The target is the DNA mismatch repair protein MutT from Chloroflexota, possibly a single domain of it.

Target sequence: MAKKSQNNFCSKCGYKLESIHNTQTSEFNCKKCNSTFYLDPKVAAVVIVKKQDKILLVKRSIEPHLGKWSLLSGYVNRGEKVEEAAIREVKEEVHIDVSITELQGVYSGLSPVVIVVFHAVHNSGELSISNEVSDFKWVKNEEIPELPFIYDQEIIKDYLLRIQNN

Starting nanobody, numbered sequentially rather than by an antibody scheme: QVQLVESGGGLVQSGDSLRLSCTASGRISNLLAIGWYRQAPGKRRELVADISREGYIKYADSVKGRFTISRDNTKDTVYLQMNSLKPEDTAVYYCNAFKQGRYKLYWGKGTQVTVSS

The predicted pose of the binder on its target:
């Protein structure tokens, strides 16, 4: 997910706003026209695609973390159900159809992105690369490498706890 | 490979205190997290408390205010101080470590805590 520069001008009247880079402030007012602006969190689906004792990792071909191994993920579109976003992102990135088997949890508070994590199983199609994915591999649960995103440590810890309790 | 050895369990009465210890075979400062889980008969294993490498602490709601986790990196030991014990706290308490490098969970053999009314 690429980082974007933010505009520092009121979208209603053009008056220059103070900096809004701080994620602790979710609301700003234009001093001139008194319009209120909100900084909404982004929502992303993360998908743990399971096959027996392995999970699918992909090698990123886009920023951030270009060239690193990661879980399949992508932003939820406005009006899209989060589970549908999960299925769509898997299809777009590696060209397979999956079924969601469960919701693992929601991860938030450390970044402006809210993460919804699903487990899924492969239904059909053959894995292939895409514009966002340059490689893929199935990794045994005991061989999962460190992953680059801020929530990945907790996501994998929770995943491992779940499969060991069953 | 991380080996974890718990101690300090036993039989106590309601309202008593116990202190559990867990000593790791390696440097606990290199673990992503270390802490305590418990399992009562017929129940799933549940979090009690853990502490991350960065020092962030989580507690289960049922023990918050009564239990305190702490660590001593020089002794590679994590502690669970359990105050105001209740019969509901009766369980086997397991030490758990989450390892850096390859994500992996390690478990101790557990120590029994029994709280009688």
């Amino acid at each position: 997910m690429a980082k974007k520069s933010q505009n520092n001008f009121c979208s209603k009247c053009g008056y220059k706003l103070e900096s809004i880079h701080n994620t602790q402030t979710s609301e700003f007012n234009c001093k001139k026209c008194n319009s209120t602006f909100y900084l909404d969190p982004k929502v992303a689906a993360v998908v743990i695609v399971k096959k027996q004792d392995k999970i699918l990792l992909v090698k990123r071909s886009i920023e951030p973390h270009l060239g690193k191994w990661s879980l399949l993920s992508g932003y939820v579109n406005r009006g899209e159900k989060v589970e549908e976003a999960a299925i769509r992102e898997v299809k777009e990135e590696v060209h397979i159809d999956v079924s969601i088997t469960e919701l693992q949890g929601v991860y938030s508070g450390l970044s402006p992105v809210v993460i919804v994590v699903f487990h899924a199983v492969h239904n059909s199609g053959e894995l292939s690369i895409s514009n966002e994915v340059s490689d893929f591999k199935w990794v045994k649960n005991e061989e999962i490498p460190e992953l680059p995103f801020i929530y990945d440590q907790e996501i994998i810890k929770d995943y491992l706890l779940r499969i060991q309790n069953n | 490979q991380v080996q974890l050895v718990e101690s300090g369990g036993g039989l106590v009465q309601s309202g008593d205190s116990l202190r559990l210890s867990c000593t790791a075979s390696g440097r606990i400062s290199n673990l992503l997290a270390i802490g305590w889980y418990r399992q009562a008969p017929g129940k799933r294993r549940e979090l009690v408390a853990d502490i991350s490498r960065e020092g962030y602490i989580k507690y289960a709601d049922s023990v918050k205010g009564r239990f305190t986790i702490s660590r001593d990196n020089t002794k590679d030991t994590v502690y669970l101080q359990m105050n105001s014990l209740k019969p509901e706290d009766t369980a086997v308490y397991y030490c758990n470590a989450f390892k850096q490098g390859r994500y992996k969970l390690y478990w101790g053999k557990g120590t029994q805590v029994t709280v009688s009314s």

All structures and binding outcomes here come from computation, and none has been measured.

## Variant 1: Gly101→Met

Gly101→Met, in the binder's CDR3, ranks far worse than the starting design, which serves as the reference. The backbone of Gly101 hydrogen-bonds to target Glu146, whereas the methionine variant cannot be placed reliably on the target. The loop may depend on glycine's small size or its unusual freedom of backbone angles.

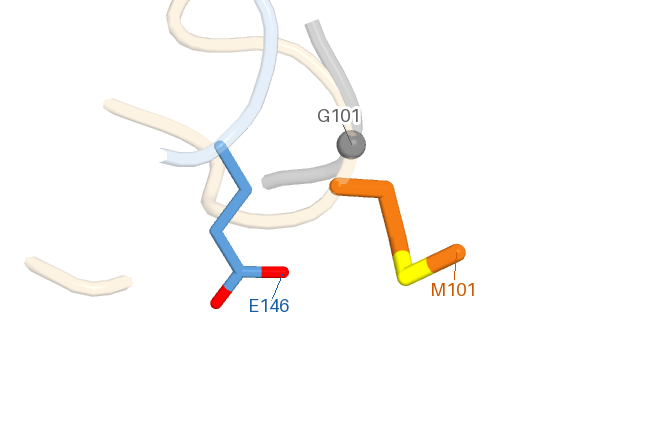
Gly101→Met beside target Glu146, with the old residue in gray, the new one in orange and the target in blue. Dashes in these pictures mark polar contacts in a single prediction; a bond that most other predictions lack is treated as absent in the text.

## Variant 2: Asp50→Asn and Tyr103→Ile

Combining Asp50→Asn in CDR2 with Tyr103→Ile in CDR3 gives a far poorer predicted binder. In the reference, Asp50 forms a salt bridge with target Lys157. Tyr103 rests against target Pro145, Glu146, Gln153 and Ile156, pairs backbone to backbone with Ile144, and hydrogen-bonds to the backbone of Leu147. The variant has no dependable bound arrangement. Losing the charge, the aromatic ring or both could be responsible.

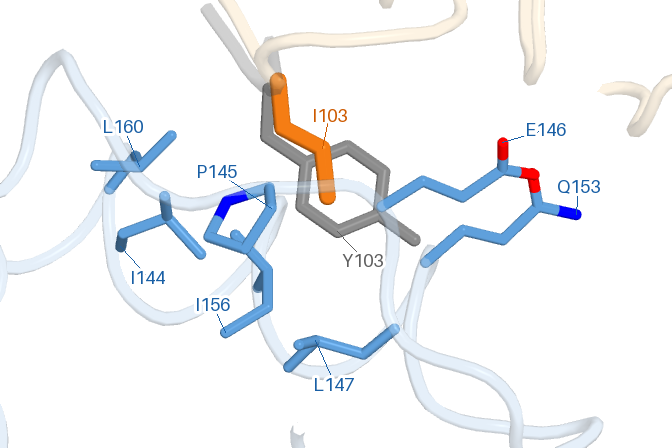
Tyr103→Ile among target residues including Ile144, Pro145, Leu147, Gln153 and Ile156.

## Variant 3: Gln100→Asn and Tyr103→Gln

With Gln100→Asn and Tyr103→Gln, both in CDR3, the modelled interaction gets weaker. Gln100 only grazes target Glu146 in the reference, while Tyr103 spans a target loop and helix. The new contacts are uncertain. Loss of the broad tyrosine ring seems the likelier cause, although the paired replacements cannot be separated.

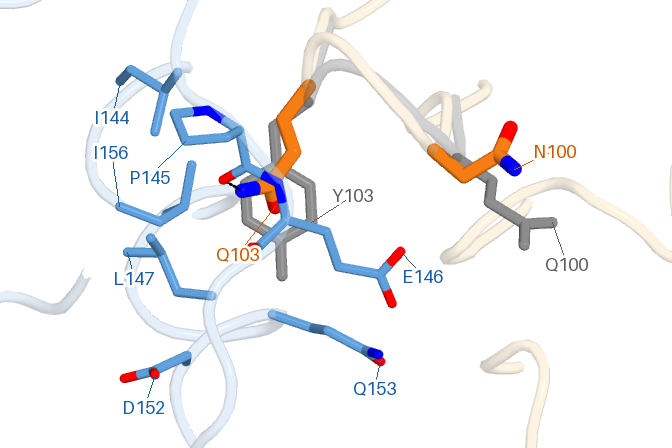
Tyr103→Gln and Gln100→Asn near target Ile144 to Leu147, Gln153 and Ile156.

## Variant 4: Tyr56→Arg

The CDR2 replacement Tyr56→Arg ranks about the same as the reference and is not kept. Neither side chain touches the target consistently, which probably explains why exchanging an aromatic ring for a positive charge matters so little.

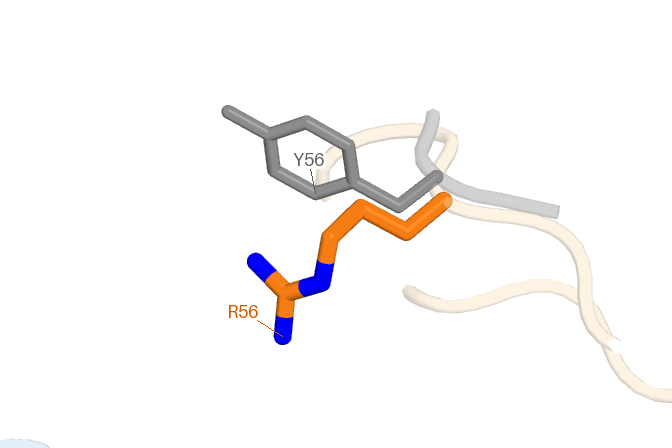
Tyr56→Arg, with no target residue near enough to be drawn.

## Variant 5: Asp50→Arg and Lys58→Arg

A variant carrying Asp50→Arg and Lys58→Arg in CDR2 is predicted to bind far more weakly. The reference has complementary salt bridges here: binder Asp50 with target Lys157, and binder Lys58 with target Glu154. How the variant would sit is unresolved. Arg58 preserves a charge, but Arg50 reverses one, so repulsion from Lys157 is a plausible cause that this pair does not isolate.

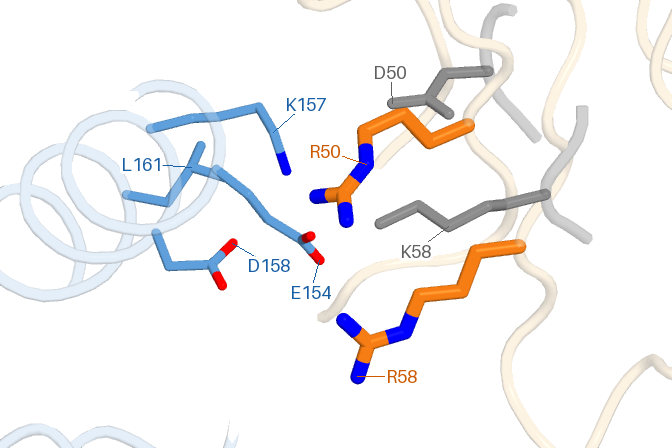
Asp50→Arg and Lys58→Arg with target Glu154, Lys157, Asp158 and Leu161.

## Variant 6: Gln100→Glu and Gly101→Glu

Together, Gln100→Glu and Gly101→Glu make a design far inferior by the score. Both original CDR3 residues lie by target Glu146, which Gln100 brushes and Gly101 engages through its backbone. No trustworthy complex emerges for the variant. The added carboxylates may repel this acidic target loop, and giving up glycine may be costly in itself.

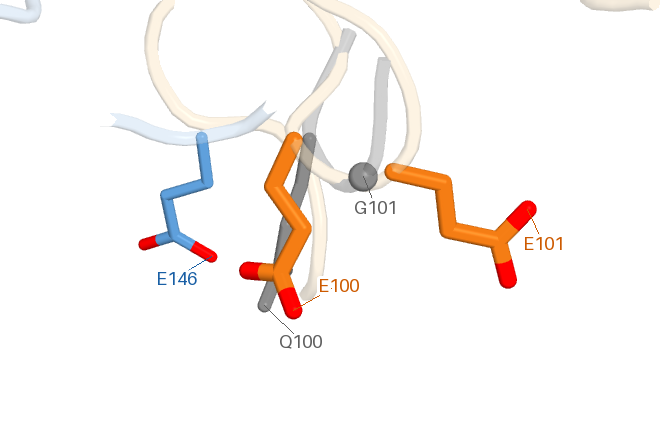
Gly101→Glu and Gln100→Glu next to target Glu146.

## Variant 7: Gly101→Ser

Gly101→Ser yields a poorer predicted binder. The backbone hydrogen bond to target Glu146 disappears, and serine finds no lasting contact. Binder Gln100 now leans on Glu146 and hydrogen-bonds to it, while framework Arg44 loses its hydrogen bond to target Asn166. Since even a small side chain is unfavorable, position 101 probably needs a loop shape that glycine adopts most easily.

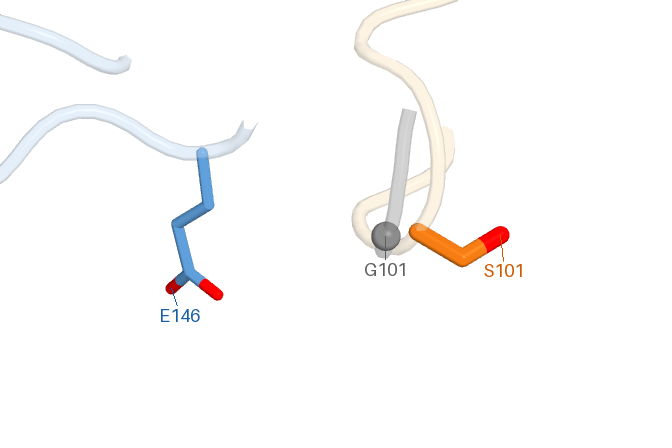
Gly101→Ser alongside target Glu146.

## Variant 8: Phe98→Trp

After Phe98→Trp in CDR3, the modelled interaction gets much weaker. Phe98 lies against Gln153 and Lys157 of the target helix, whose side chains offer hydrocarbon stretches beneath their polar tips. The tryptophan variant cannot be positioned with confidence. Its larger ring system may not fit the available space.

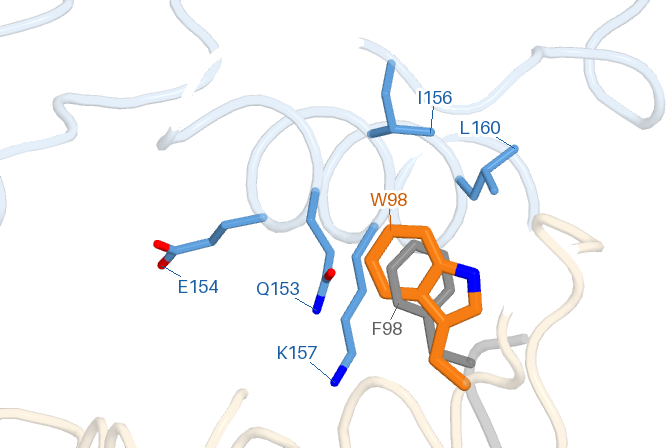
Phe98→Trp with target Gln153, Glu154, Ile156, Lys157 and Leu160.

## Variant 9: Phe98→Ile

Phe98→Ile ranks worse than the reference. The phenyl ring that meets target Gln153 and Lys157 becomes a shorter, branched side chain, and the binding geometry becomes uncertain. Hydrophobicity alone appears insufficient, perhaps because isoleucine lacks the reach and flat face of phenylalanine.

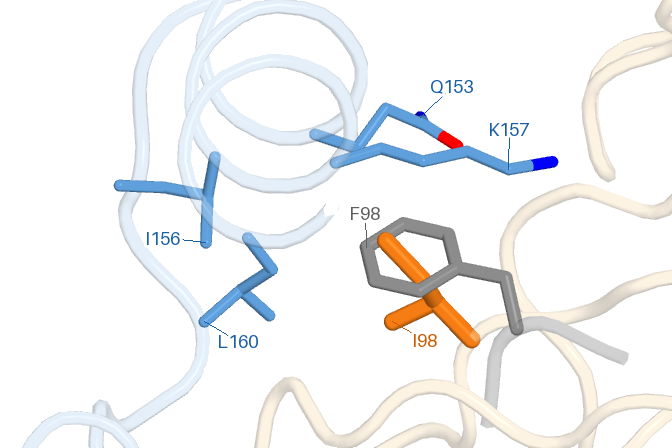
Phe98→Ile near target Gln153, Ile156, Lys157 and Leu160.

## Variant 10: Lys104→Ile

Lys104→Ile, in CDR3, leaves predicted binding about unchanged and is not carried forward. Lysine makes glancing contact with target Leu160, and isoleucine does the same with target Glu142. Binder Tyr103 gains packing against target Ile144, without evident benefit. Lysine seems to contribute little here.

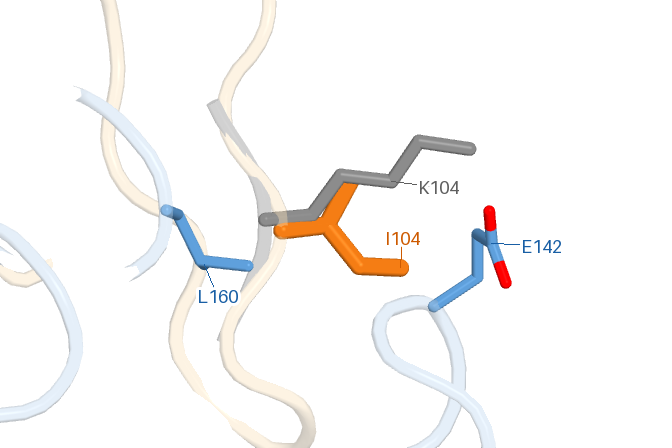
Lys104→Ile with target Glu142 and Leu160.

## Variant 11: Phe98→Asp

The Phe98→Asp variant is predicted to bind much more weakly. It gives up the ring that covers target Gln153 and Lys157, and no reliable placement is found. Aspartate could in principle pair with the lysine, but the result suggests that this position needs a fitted nonpolar surface more than a charge.

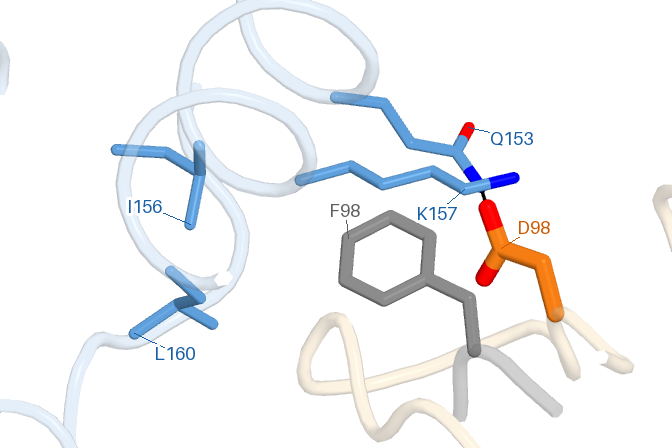
Phe98→Asp beside target Gln153, Ile156, Lys157 and Leu160.

## Variant 12: Phe98→Asn and Tyr103→Lys

Phe98→Asn with Tyr103→Lys ranks far worse. In the reference, these aromatic residues share target Gln153 and between them reach from Ile144 in the loop to Lys157 in the helix. The variant's contacts cannot be assigned. Polar side chains probably fail to replace that packing, though each replacement's share of the loss is unknown.

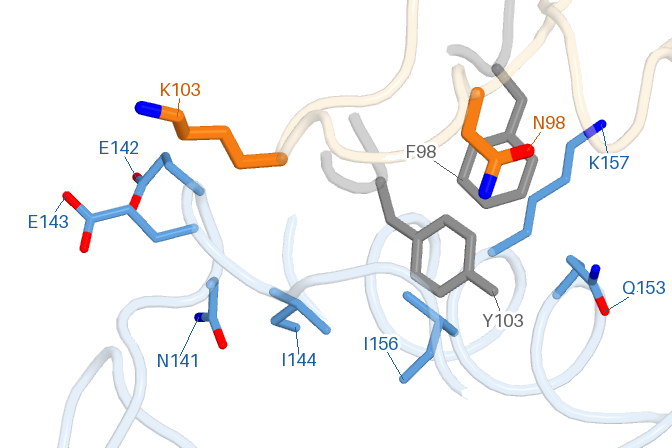
Tyr103→Lys and Phe98→Asn with target Asn141 to Ile144, Gln153, Ile156 and Lys157.

## Variant 13: Gln100→Gly

Gln100→Gly produces a far better predicted binder and becomes the reference. Position 100 only skims target Glu146 before and after, while binder Tyr103 gains packing against target Ile144. The contacts do not explain so large an effect, since the same gain brings no benefit in variant 10. Possibly another glycine beside Gly101 lets CDR3 settle with less strain.

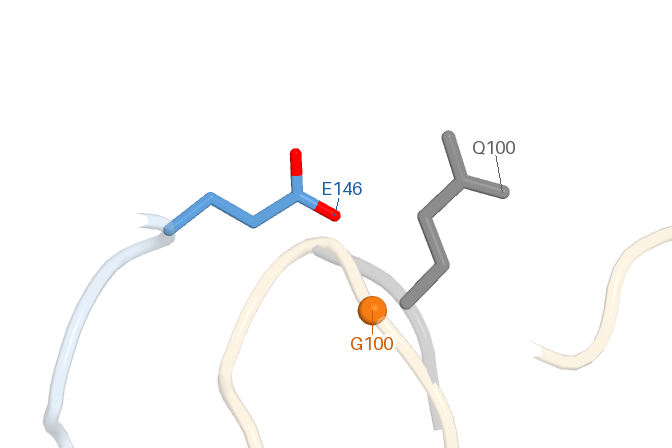
Gln100→Gly near target Glu146.

## Variant 14: Ala33→Ser and Lys104→Arg

Adding Ala33→Ser in CDR1 and Lys104→Arg in CDR3 gives a design superior by the score, and both join Gly100 in the reference. Ala33 scarcely reaches target Lys157, whereas serine hydrogen-bonds to it. Lys104 lightly touches target Glu142 and Leu160, whereas arginine hydrogen-bonds to the Glu142 backbone. The salt bridge from binder Lys58 to target Glu154 is lost. The new bonds may outweigh that loss, but neither replacement can be credited alone.

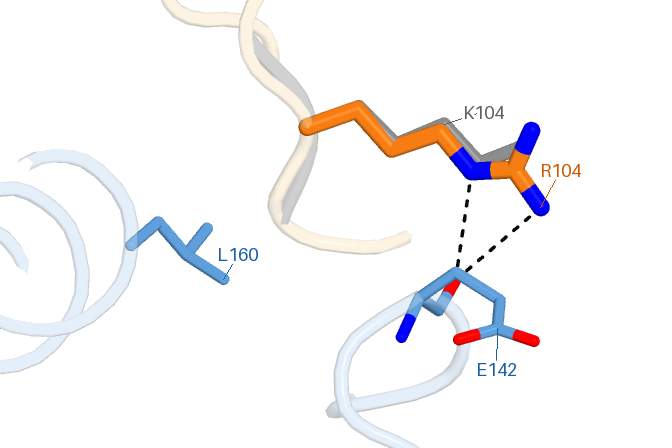
Lys104→Arg beside target Glu142 and Leu160.

## Variant 15: Leu105→Phe

Leu105→Phe, in CDR3, is inferior by the score, so leucine stays. Leu105 nestles against target Leu160, Leu161 and Gln164. Phenylalanine keeps the leucines but trades Gln164 for Lys157.

Elsewhere, binder Phe98 loses its packing with target Gln153, and backbone hydrogen bonds from binder Tyr103 to target Ile144 and binder Arg45 to target Asn165 disappear. In return, binder Tyr56 meets target Leu110, Lys58 regains target Glu154, and Tyr103 hydrogen-bonds to target Gln153. The bulkier ring seems to shift the interface into a less favorable fit.

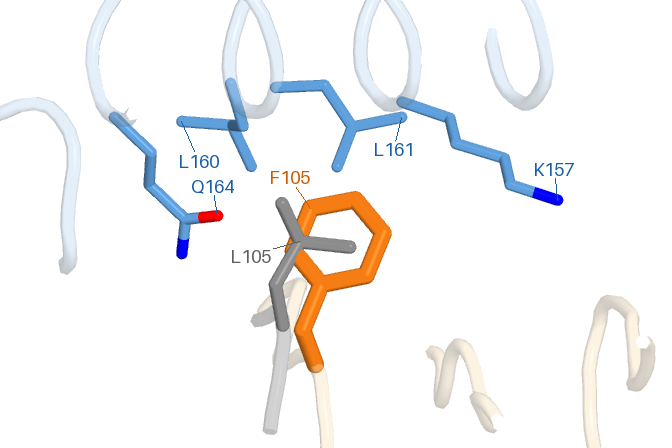
Leu105→Phe with target Lys157, Leu160, Leu161 and Gln164.

## Variant 16: Arg102→Pro

With Arg102→Pro in CDR3, the nanobody is predicted to bind more tightly, and this variant becomes the reference. Both side chains rest against target Glu143. Binder Arg44 recovers its hydrogen bond to target Asn166, and binder Lys58 its salt bridge with target Glu154. Meanwhile, the backbones of binder Arg45 and Gly101 lose their bonds to target Asn165 and Glu146, respectively. These exchanges offer no clear explanation, but proline may hold the loop in a shape suited to the target.

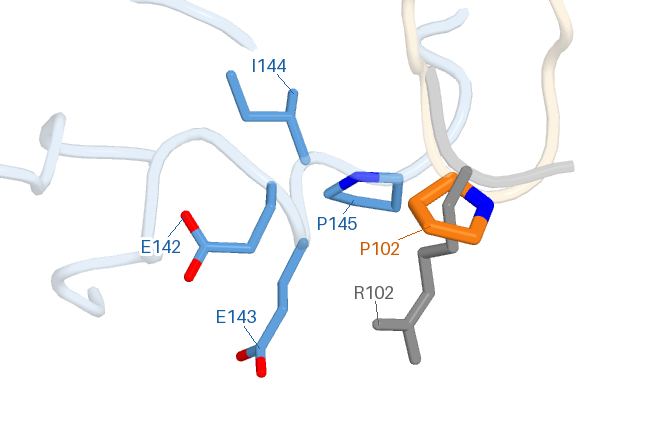
Arg102→Pro alongside target Glu142, Glu143, Ile144 and Pro145.

## Variant 17: Arg104→Asn

Arg104→Asn ranks far worse and is discarded. Arginine's hydrogen bond to the target Glu142 backbone gives way to asparagine packing against Glu142 and Leu160 and bonding to the backbones of Glu143 and Ile144. Binder Leu32 and Arg53 also gain contact with target Glu146, the latter by a salt bridge, and Tyr56 meets target Leu110.

However, binder Pro102 loses target Glu143, and Tyr103 loses both its packing and its backbone pairing with target Ile144. Asparagine may compete for that target backbone and displace its neighbors. Added contacts need not help when they disturb central ones.

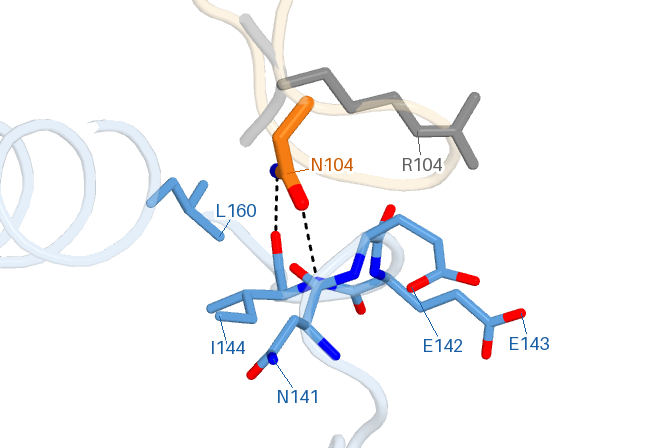
Arg104→Asn near target Asn141 to Ile144 and Leu160.

## The final design

The best design is variant 16, which carries Ala33→Ser, Gln100→Gly, Arg102→Pro and Lys104→Arg. It ranks far better than the start, and its interface is predicted with confidence.

Final sequence: QVQLVESGGGLVQSGDSLRLSCTASGRISNLLSIGWYRQAPGKRRELVADISREGYIKYADSVKGRFTISRDNTKDTVYLQMNSLKPEDTAVYYCNAFKGGPYRLYWGKGTQVTVSS

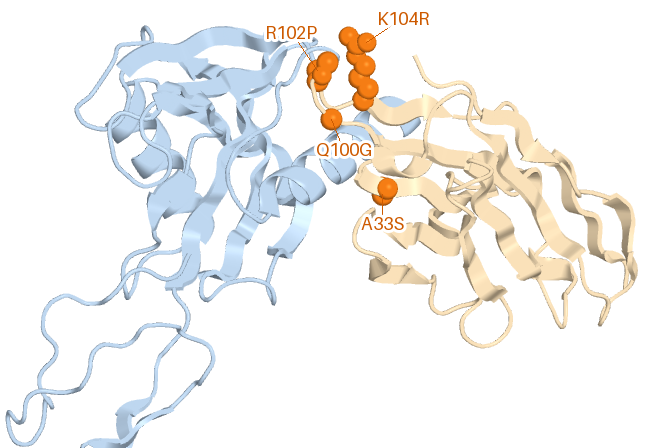
The whole final complex, with the target in pale blue, the binder in pale orange and the side chains that differ from the start as orange spheres.

## What the predictions favor for this target

The predictions favor an aromatic center in CDR3. Binder Tyr103 links the target's Ile144 to Leu147 loop with Gln153 and Ile156 of the helix. Every variant replacing it ranks lower, although each also carries another replacement. At position 98, facing target Gln153 and Lys157, phenylalanine is preferred to tryptophan, isoleucine and aspartate. Farther along the helix, binder Leu105 suits target Leu160 and Leu161 better than phenylalanine does. Framework Tyr37 and Trp107 also cover Leu161, and CDR1 Leu32 meets Gln153, but these positions are untested.

Around this center, the favored design has matching polar groups: binder Asp50 and Ser33 toward target Lys157, binder Lys58 toward target Glu154, and binder Arg104 toward the target Glu142 backbone. Support for these comes largely from paired replacements. Beside the acidic target loop, backbone shape appears to matter most, with glycine preferred at binder positions 100 and 101 and proline at 102.

The predictions argue against a side chain at 101, a change of size or polarity at 98, asparagine at 104 and extra bulk at 105. More tentatively, they disfavor removing the negative charge at 50 or placing acidic residues beside target Glu146.